# Editing a minibinder against an IclR family regulator

The target is an IclR family transcriptional regulator from Pseudomonadota.

Target sequence: MLELEIIEQPDTSKKDNSSENSSMLKGVVILEALAALQQPATLAQLMQITGMPKASLHRTLAIFEEAGLVAREPGGRTYAPGERLSRLAMSTLTHDSVSAIRHTILRGLVADLGETCNLAVLRRGELFYLDRVEADWALRLHLPPGTVLPPHCSASGKLLLAYKPADERSKILENMPLQQFTHRTITDRHLLESEMERIVSTGYAIDNEEYVLGVSCVAVPVRDSLGEVVAAIAVHAATARLPLNQAMEHIPKLKEASERISQTLS

Starting binder: LETMEQMKNLGLNLVEIDFDRYPDVEDYLEAVRKDMKVVYKQQLKEGVDISEEEFEELLEEMLEEIREFYLEKRAERQ

Folding the sequences together gives this model.
Amino acid sequence: MLELEIIEQPDTSKKDNSSENSSMLKGVVILEALAALQQPATLAQLMQITGMPKASLHRTLAIFEEAGLVAREPGGRTYAPGERLSRLAMSTLTHDSVSAIRHTILRGLVADLGETCNLAVLRRGELFYLDRVEADWALRLHLPPGTVLPPHCSASGKLLLAYKPADERSKILENMPLQQFTHRTITDRHLLESEMERIVSTGYAIDNEEYVLGVSCVAVPVRDSLGEVVAAIAVHAATARLPLNQAMEHIPKLKEASERISQTLS
Amino acid sequence: LETMEQMKNLGLNLVEIDFDRYPDVEDYLEAVRKDMKVVYKQQLKEGVDISEEEFEELLEEMLEEIREFYLEKRAERQ
Repeated sequence: MLELEIIEQPDTSKKDNSSENSSMLKGVVILEALAALQQPATLAQLMQITGMPKASLHRTLAIFEEAGLVAREPGGRTYAPGERLSRLAMSTLTHDSVSAIRHTILRGLVADLGETCNLAVLRRGELFYLDRVEADWALRLHLPPGTVLPPHCSASGKLLLAYKPADERSKILENMPLQQFTHRTITDRHLLESEMERIVSTGYAIDNEEYVLGVSCVAVPVRDSLGEVVAAIAVHAATARLPLNQAMEHIPKLKEASERISQTLS
Repeated sequence: LETMEQMKNLGLNLVEIDFDRYPDVEDYLEAVRKDMKVVYKQQLKEGVDISEEEFEELLEEMLEEIREFYLEKRAERQ
């Protein structure tokens, strides 16, 4: 719609057309693939994801490396996001790219509880934070924006899985590795199913130091206008400051914040 | 004692240090010290029988372990 006049390049030439746009879009696809993998990628992996010929991909990666958008890992065989790309991502995440009122609701909740709060969604079996407001403590669970958390050992993840349709949930669980992070992590699929039944029954989830020792989490659902659970709002409490049973006393406050956020979704 | 170990685990395990907020290790350790003093006062109200001197000794040991961890992780990120 507005692409008609938005040309970032100087008007120096004949409009060289779809080939230039294809090259710029392919460059973006490479950067997106690199960011999405969560680990350094080989050239072969990037070829598979992007469908680009080796020579073309190699030239583009070299340009991106020189520009600081891509970095080579020590050893020289893998590529990772460069510092310039990281700075762009950080600038984007610090924009008001989500509803300002949802962020304000989370900040108010953190002010009341004194611990970090977040709003999370589940996409293709992976947990993503839409927003996270960290409490002002040095000793806290600090997670960079865009961090992907394991769903089986996080309160938000377990909650969002529990509310998935049964057939979809079963497929996710069958193929989900239940990595052990602490001695409290649930690694038995039958126990995890029982936990999810309890979550649906009670309307909240807990993470009892299952991801990080010394951190507990309480999560409640966020529903859309149709009543479907679409997100989770949670508090991550350092147990030395706020024991889990005391964090659970704040479930009514979490539910109030959830209701306010739900109202922004219609 | 258990409280100190839990907080040390937060500083030493899967928790990422906020290097943007605390680019100087001494500022980080001072913030951790303040956090732990708040925790200690709360634990006293719950009846924990640890003297202030005992707490300070445990805190200094914890801070030295966290210092080493901070410096190791900062070096890895540079």

All structures and binding effects here are computed predictions, not experimental findings.

## Isoleucine in place of Val15, asparagine in place of Asp18, phenylalanine in place of Val32

Problem: In the starting binder, Val15 touches target Leu141, Asp18 salt-bridges target Arg140 and meets His142, and Val32 touches target Leu139. How does this design compare?

Solution: It is predicted to bind more weakly, so the start remains the working design. Ile15 and Phe32 contact target Leu139, while Asn18 only grazes Arg140. The larger side chains may crowd Leu139, but no edit is isolated.

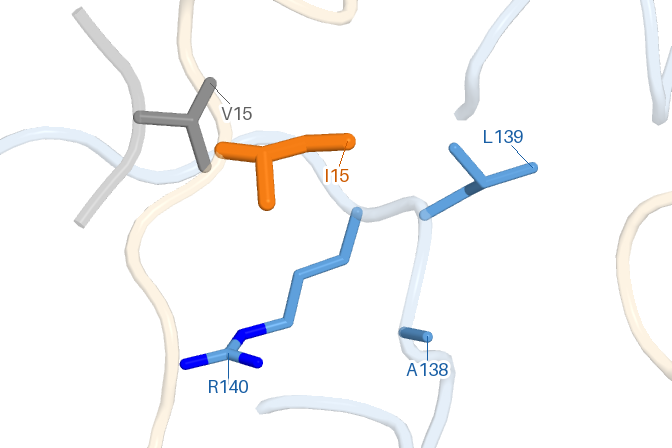
Isoleucine in place of Val15 near target Ala138, Leu139 and Arg140, with the old side chain gray, the new orange and target residues blue. Each close-up shows one of several predicted models, with close polar atoms joined by dashes; the text goes by what most predictions agree on, which may be fewer bonds.

## Threonine in place of Ile17

Problem: Binder Ile17, in the first helix, only brushes target His142. Does threonine improve binding?

Solution: No, predicted binding stays about the same, and the edit is dropped. Thr17 makes no lasting target contact. Gains at binder Asn13 and Leu14 may offset losses at Thr3 and Met7.

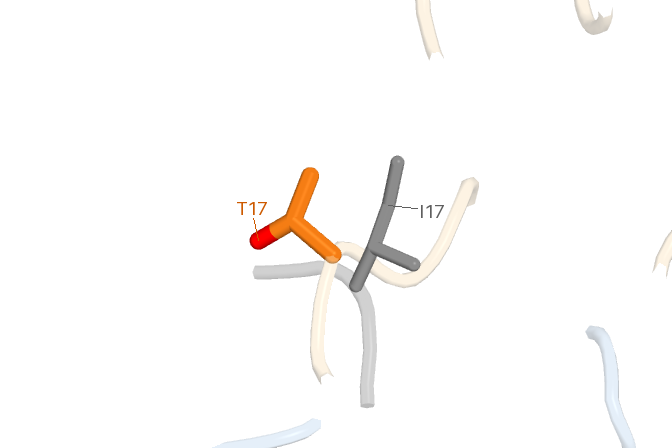
Threonine in place of Ile17, with no target residue close enough to draw.

## Aspartate in place of Leu10, valine in place of Glu16, alanine in place of Arg21

Problem: Binder Leu10 rests against target Leu139 and Val215, Glu16 touches target Pro144, and Arg21 salt-bridges target Asp136 near the like-charged Arg140. Is this an upgrade?

Solution: No, a predicted downgrade, and the working design stands. The binder cannot be placed reliably. Burying aspartate's charge among hydrophobic residues is a plausible cause, though the other edits may contribute.

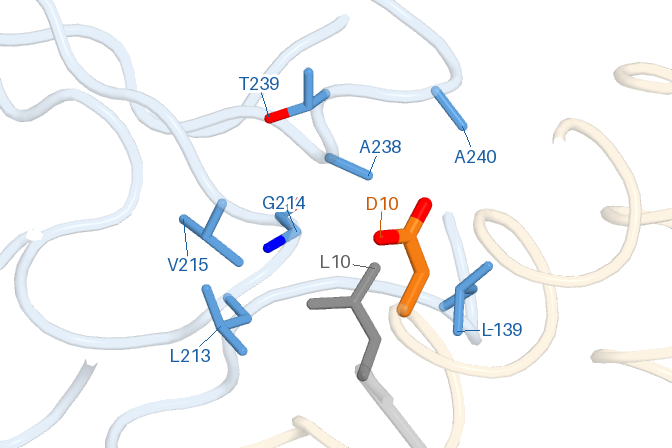
Aspartate in place of Leu10, with target residues including Leu139, Val215 and Ala238.

## Tyrosine in place of Glu16, glutamate in place of Ala31, isoleucine in place of Asp35

Problem: Binder Glu16 touches target Pro144, and Ala31 grazes target Ala138. Binder Asp35 lies against target Trp137 and hydrogen-bonds to the backbone of Ala138 and Leu139. How does this design bind?

Solution: Far more weakly than the working design, by prediction, so none of the edits is kept. No trustworthy pose emerges. Isoleucine's side chain cannot form hydrogen bonds, which makes it a suspect, but the effects cannot be separated.

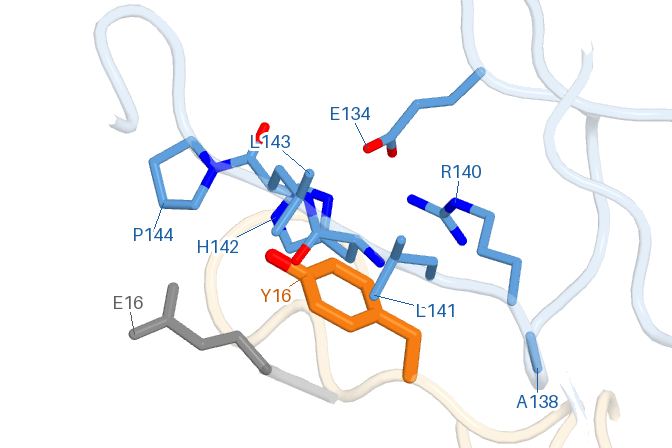
Tyrosine in place of Glu16, overlaid on the earlier pose near target Arg140, His142 and Pro144.

## Phenylalanine in place of Asp35

Problem: Binder Asp35, in the second helix, hydrogen-bonds to the target backbone beside Trp137. Does phenylalanine help binding?

Solution: No, predicted binding is far worse, and Asp35 stays. The pose is again uncertain, now after a single edit. The target loop's backbone probably needs a small polar partner, which neither phenylalanine nor isoleucine provides.

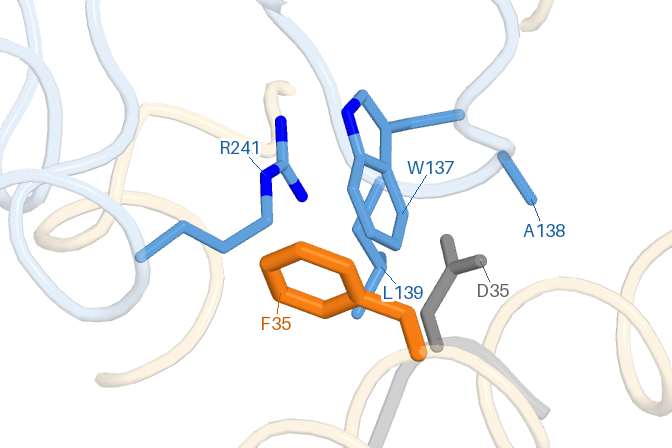
Phenylalanine in place of Asp35, overlaid on the earlier pose near target Trp137, Ala138, Leu139 and Arg241.

## Methionine in place of Gln42

Problem: Binder Gln42 lightly touches target Ala240 and Arg241. Is methionine an upgrade?

Solution: No, more of a sidegrade in the prediction, so glutamine stays. Met42 only skims target Arg241, probably burying too little surface to matter.

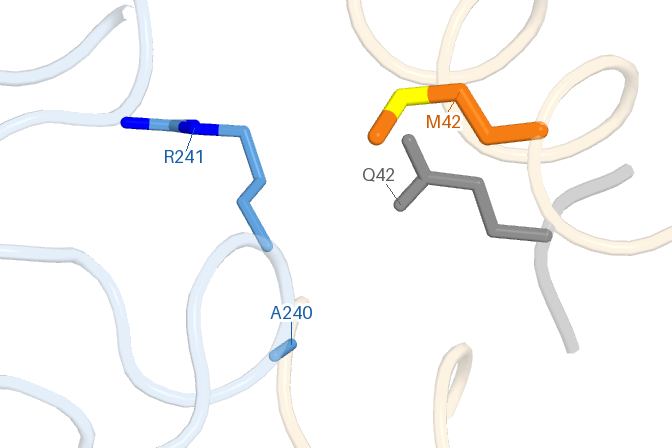
Methionine in place of Gln42, near target Ala240 and Arg241.

## Asparagine in place of Asp18

Problem: Binder Asp18 pairs with target Arg140 and touches His142. How does this edit fare alone?

Solution: It is expected to bind much as the working design does, and is not kept. Asn18 has no persistent target contact, so aspartate's salt bridge apparently adds little. The first design's decline therefore more likely involves Ile15, Phe32 or the combination.

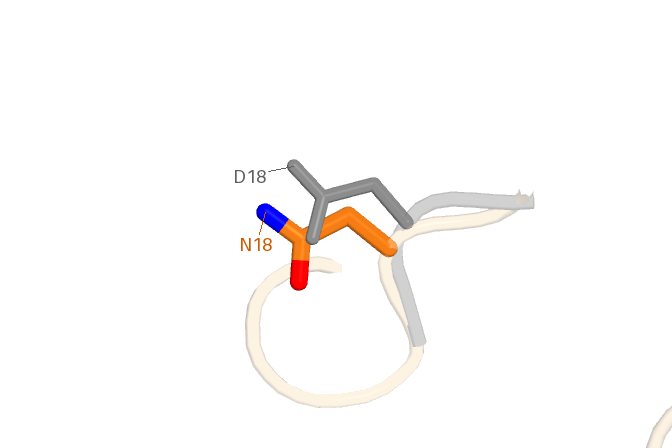
Asparagine in place of Asp18, with no target residue near enough to show.

## Glutamate in place of Asp18

Problem: Binder Asp18 reaches target Arg140 and His142 with a short acidic side chain. Does a longer one improve binding?

Solution: Yes, predicted binding goes up, and this becomes the working design. Glu18 keeps the Arg140 salt bridge. Binder Gln6 gains target Leu213 and Leu14 gains Arg140 and His142, while Arg21 loses its salt bridge to target Asp136. Since removing the charge changed little, the benefit may come from extra reach letting the helix settle differently.

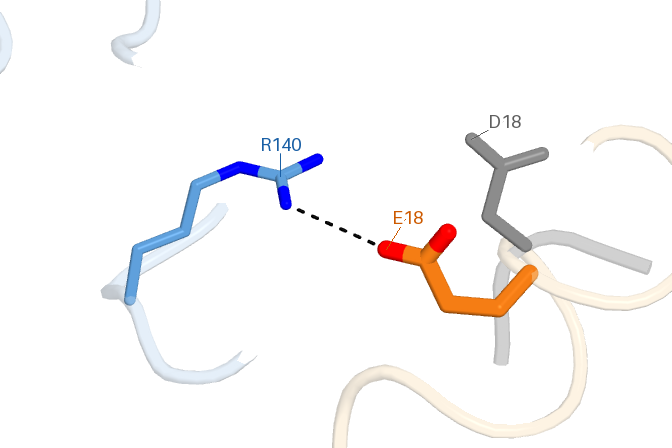
Glutamate in place of Asp18, beside target Arg140.

## Glycine in place of Leu14, serine in place of Ile17, isoleucine in place of Val32

Problem: Binder Leu14 now contacts target Arg140 and His142, Ile17 meets His142, and Val32 touches Leu139. Is this design an upgrade?

Solution: Yes, a predicted upgrade, and all three edits enter the working design. Gly14 hardly reaches target His142, Ser17 rests against it, and Ile32 keeps the Leu139 contact. Binder Leu10 gains Leu139 and Glu18 gains His142. Smaller side chains may let the first helix sit closer, but no single edit can be credited.

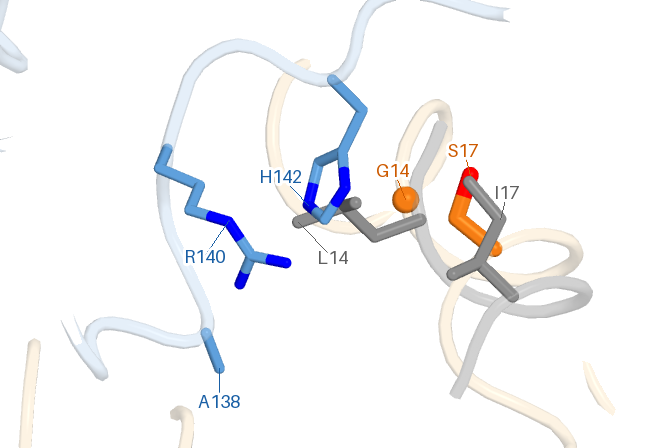
Glycine in place of Leu14 and serine in place of Ile17, with target Ala138, Arg140 and His142.

## Tyrosine in place of Gln42

Problem: Binder Gln42 now lies against target Arg241 and Pro243. How does tyrosine compare?

Solution: It is modelled to bind more weakly, so Gln42 stays. Tyr42 touches target Pro243 and hydrogen-bonds to Gln246, but leaves Arg241. Binder Val39 also loses Arg241, and Glu46 loses Pro243. The rigid ring may displace its neighbors, costing more than the new bond returns.

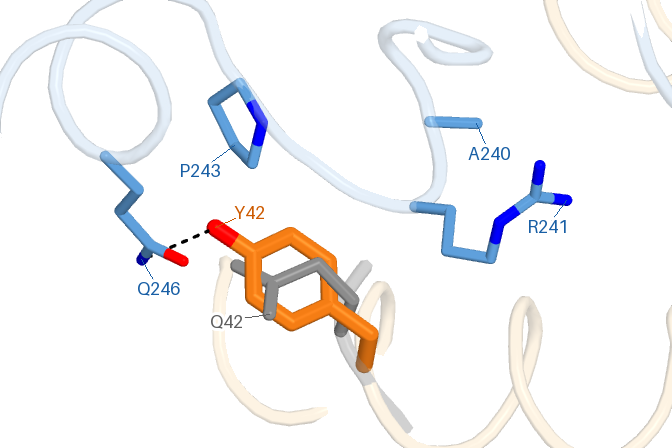
Tyrosine in place of Gln42, among target Ala240, Arg241, Pro243 and Gln246.

## Glutamate in place of Ile32

Problem: Binder Ile32, in the second helix, sits against target Leu139. Does glutamate strengthen binding?

Solution: No, computed binding is far worse, and isoleucine stays. The complex has no dependable pose, probably because a charge is poorly tolerated against the hydrophobic Leu139.

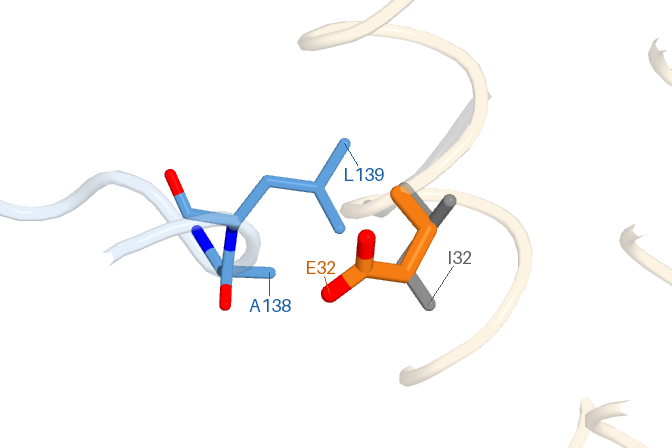
Glutamate in place of Ile32, overlaid on the earlier pose near target Ala138 and Leu139.

## Tryptophan in place of Thr3

Problem: Binder Thr3, at the start of the first helix, scarcely reaches target Ala240. Is tryptophan an upgrade?

Solution: Yes, a predicted upgrade, and it joins the working design. Trp3 lies firmly against target Ala240, although binder Leu10 loses Leu139. The broad ring likely covers nonpolar surface that threonine leaves exposed.

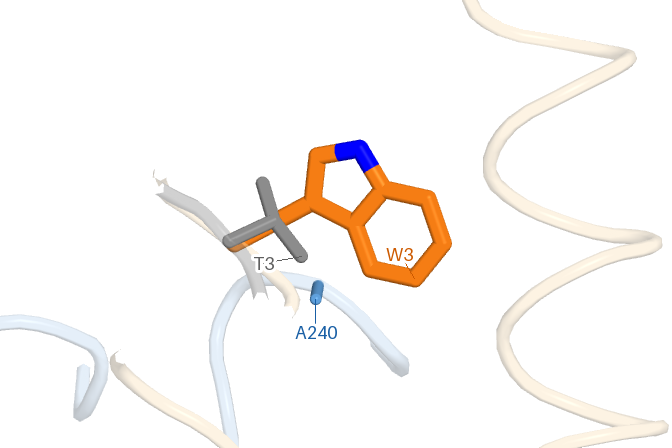
Tryptophan in place of Thr3, beside target Ala240.

## Valine in place of Ile32

Problem: Binder Ile32 contacts target Leu139. How does a return to valine compare?

Solution: Predicted binding is about the same, and Ile32 is retained. Val32 still touches target Leu139, though binder Tyr28 loses Ala138 and Met62 loses Leu139. Either branched side chain seems adequate, suggesting that the earlier three-edit gain owes more to Gly14, Ser17 or both.

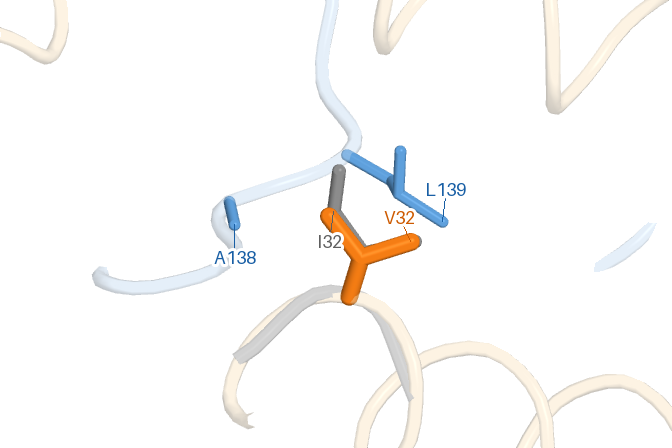
Valine in place of Ile32, near target Ala138 and Leu139.

## Valine in place of Glu46

Problem: Binder Glu46, late in the second helix, touches target Pro243. Does valine make binding better?

Solution: No, predicted binding holds about level, so Glu46 stays. Val46 has no regular target contact, and binder Gln43 loses target Ala240. These contacts appear to contribute little.

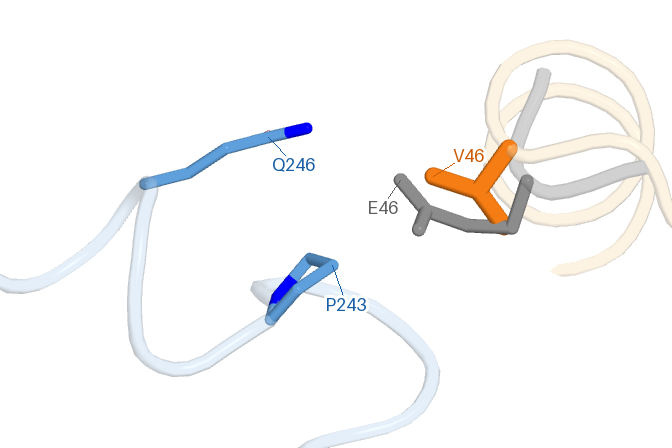
Valine in place of Glu46, near target Pro243 and Gln246.

## The resulting design

The best design carries Trp3, Gly14, Ser17, Glu18 and Ile32. It is predicted to bind far better than the start, with a confidently modelled interface.

Final binder: LEWMEQMKNLGLNGVESEFDRYPDVEDYLEAIRKDMKVVYKQQLKEGVDISEEEFEELLEEMLEEIREFYLEKRAERQ

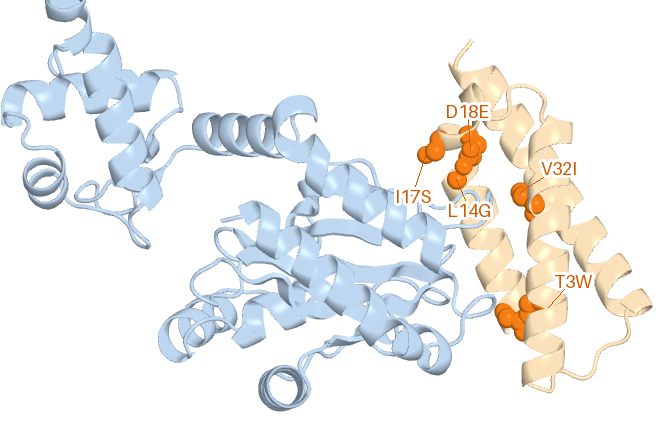
The final complex, target pale blue and binder pale orange, with side chains that differ from the start as orange spheres.

## What this target wants

The predictions favor a binder that grips the target loop from Trp137 to His142. Binder Asp35 supplies hydrogen bonds to that loop's backbone, while Met7, Ile32, Met36 and Met62 surround target Leu139 with hydrophobic side chains. Valine serves about as well at binder position 32.

Along the binder's first helix, they favor a large aromatic at position 3 against target Ala240, leucine at 10 against Val215 and Ala238, and glutamate at 18 facing Arg140. Small residues at 14 and 17 appear helpful, though they are only tested in combination.

They disfavor a bulky hydrophobic residue at binder position 35, an acidic one at 32 and possibly 10, and tyrosine at 42, whose new hydrogen bond comes with lost contacts nearby.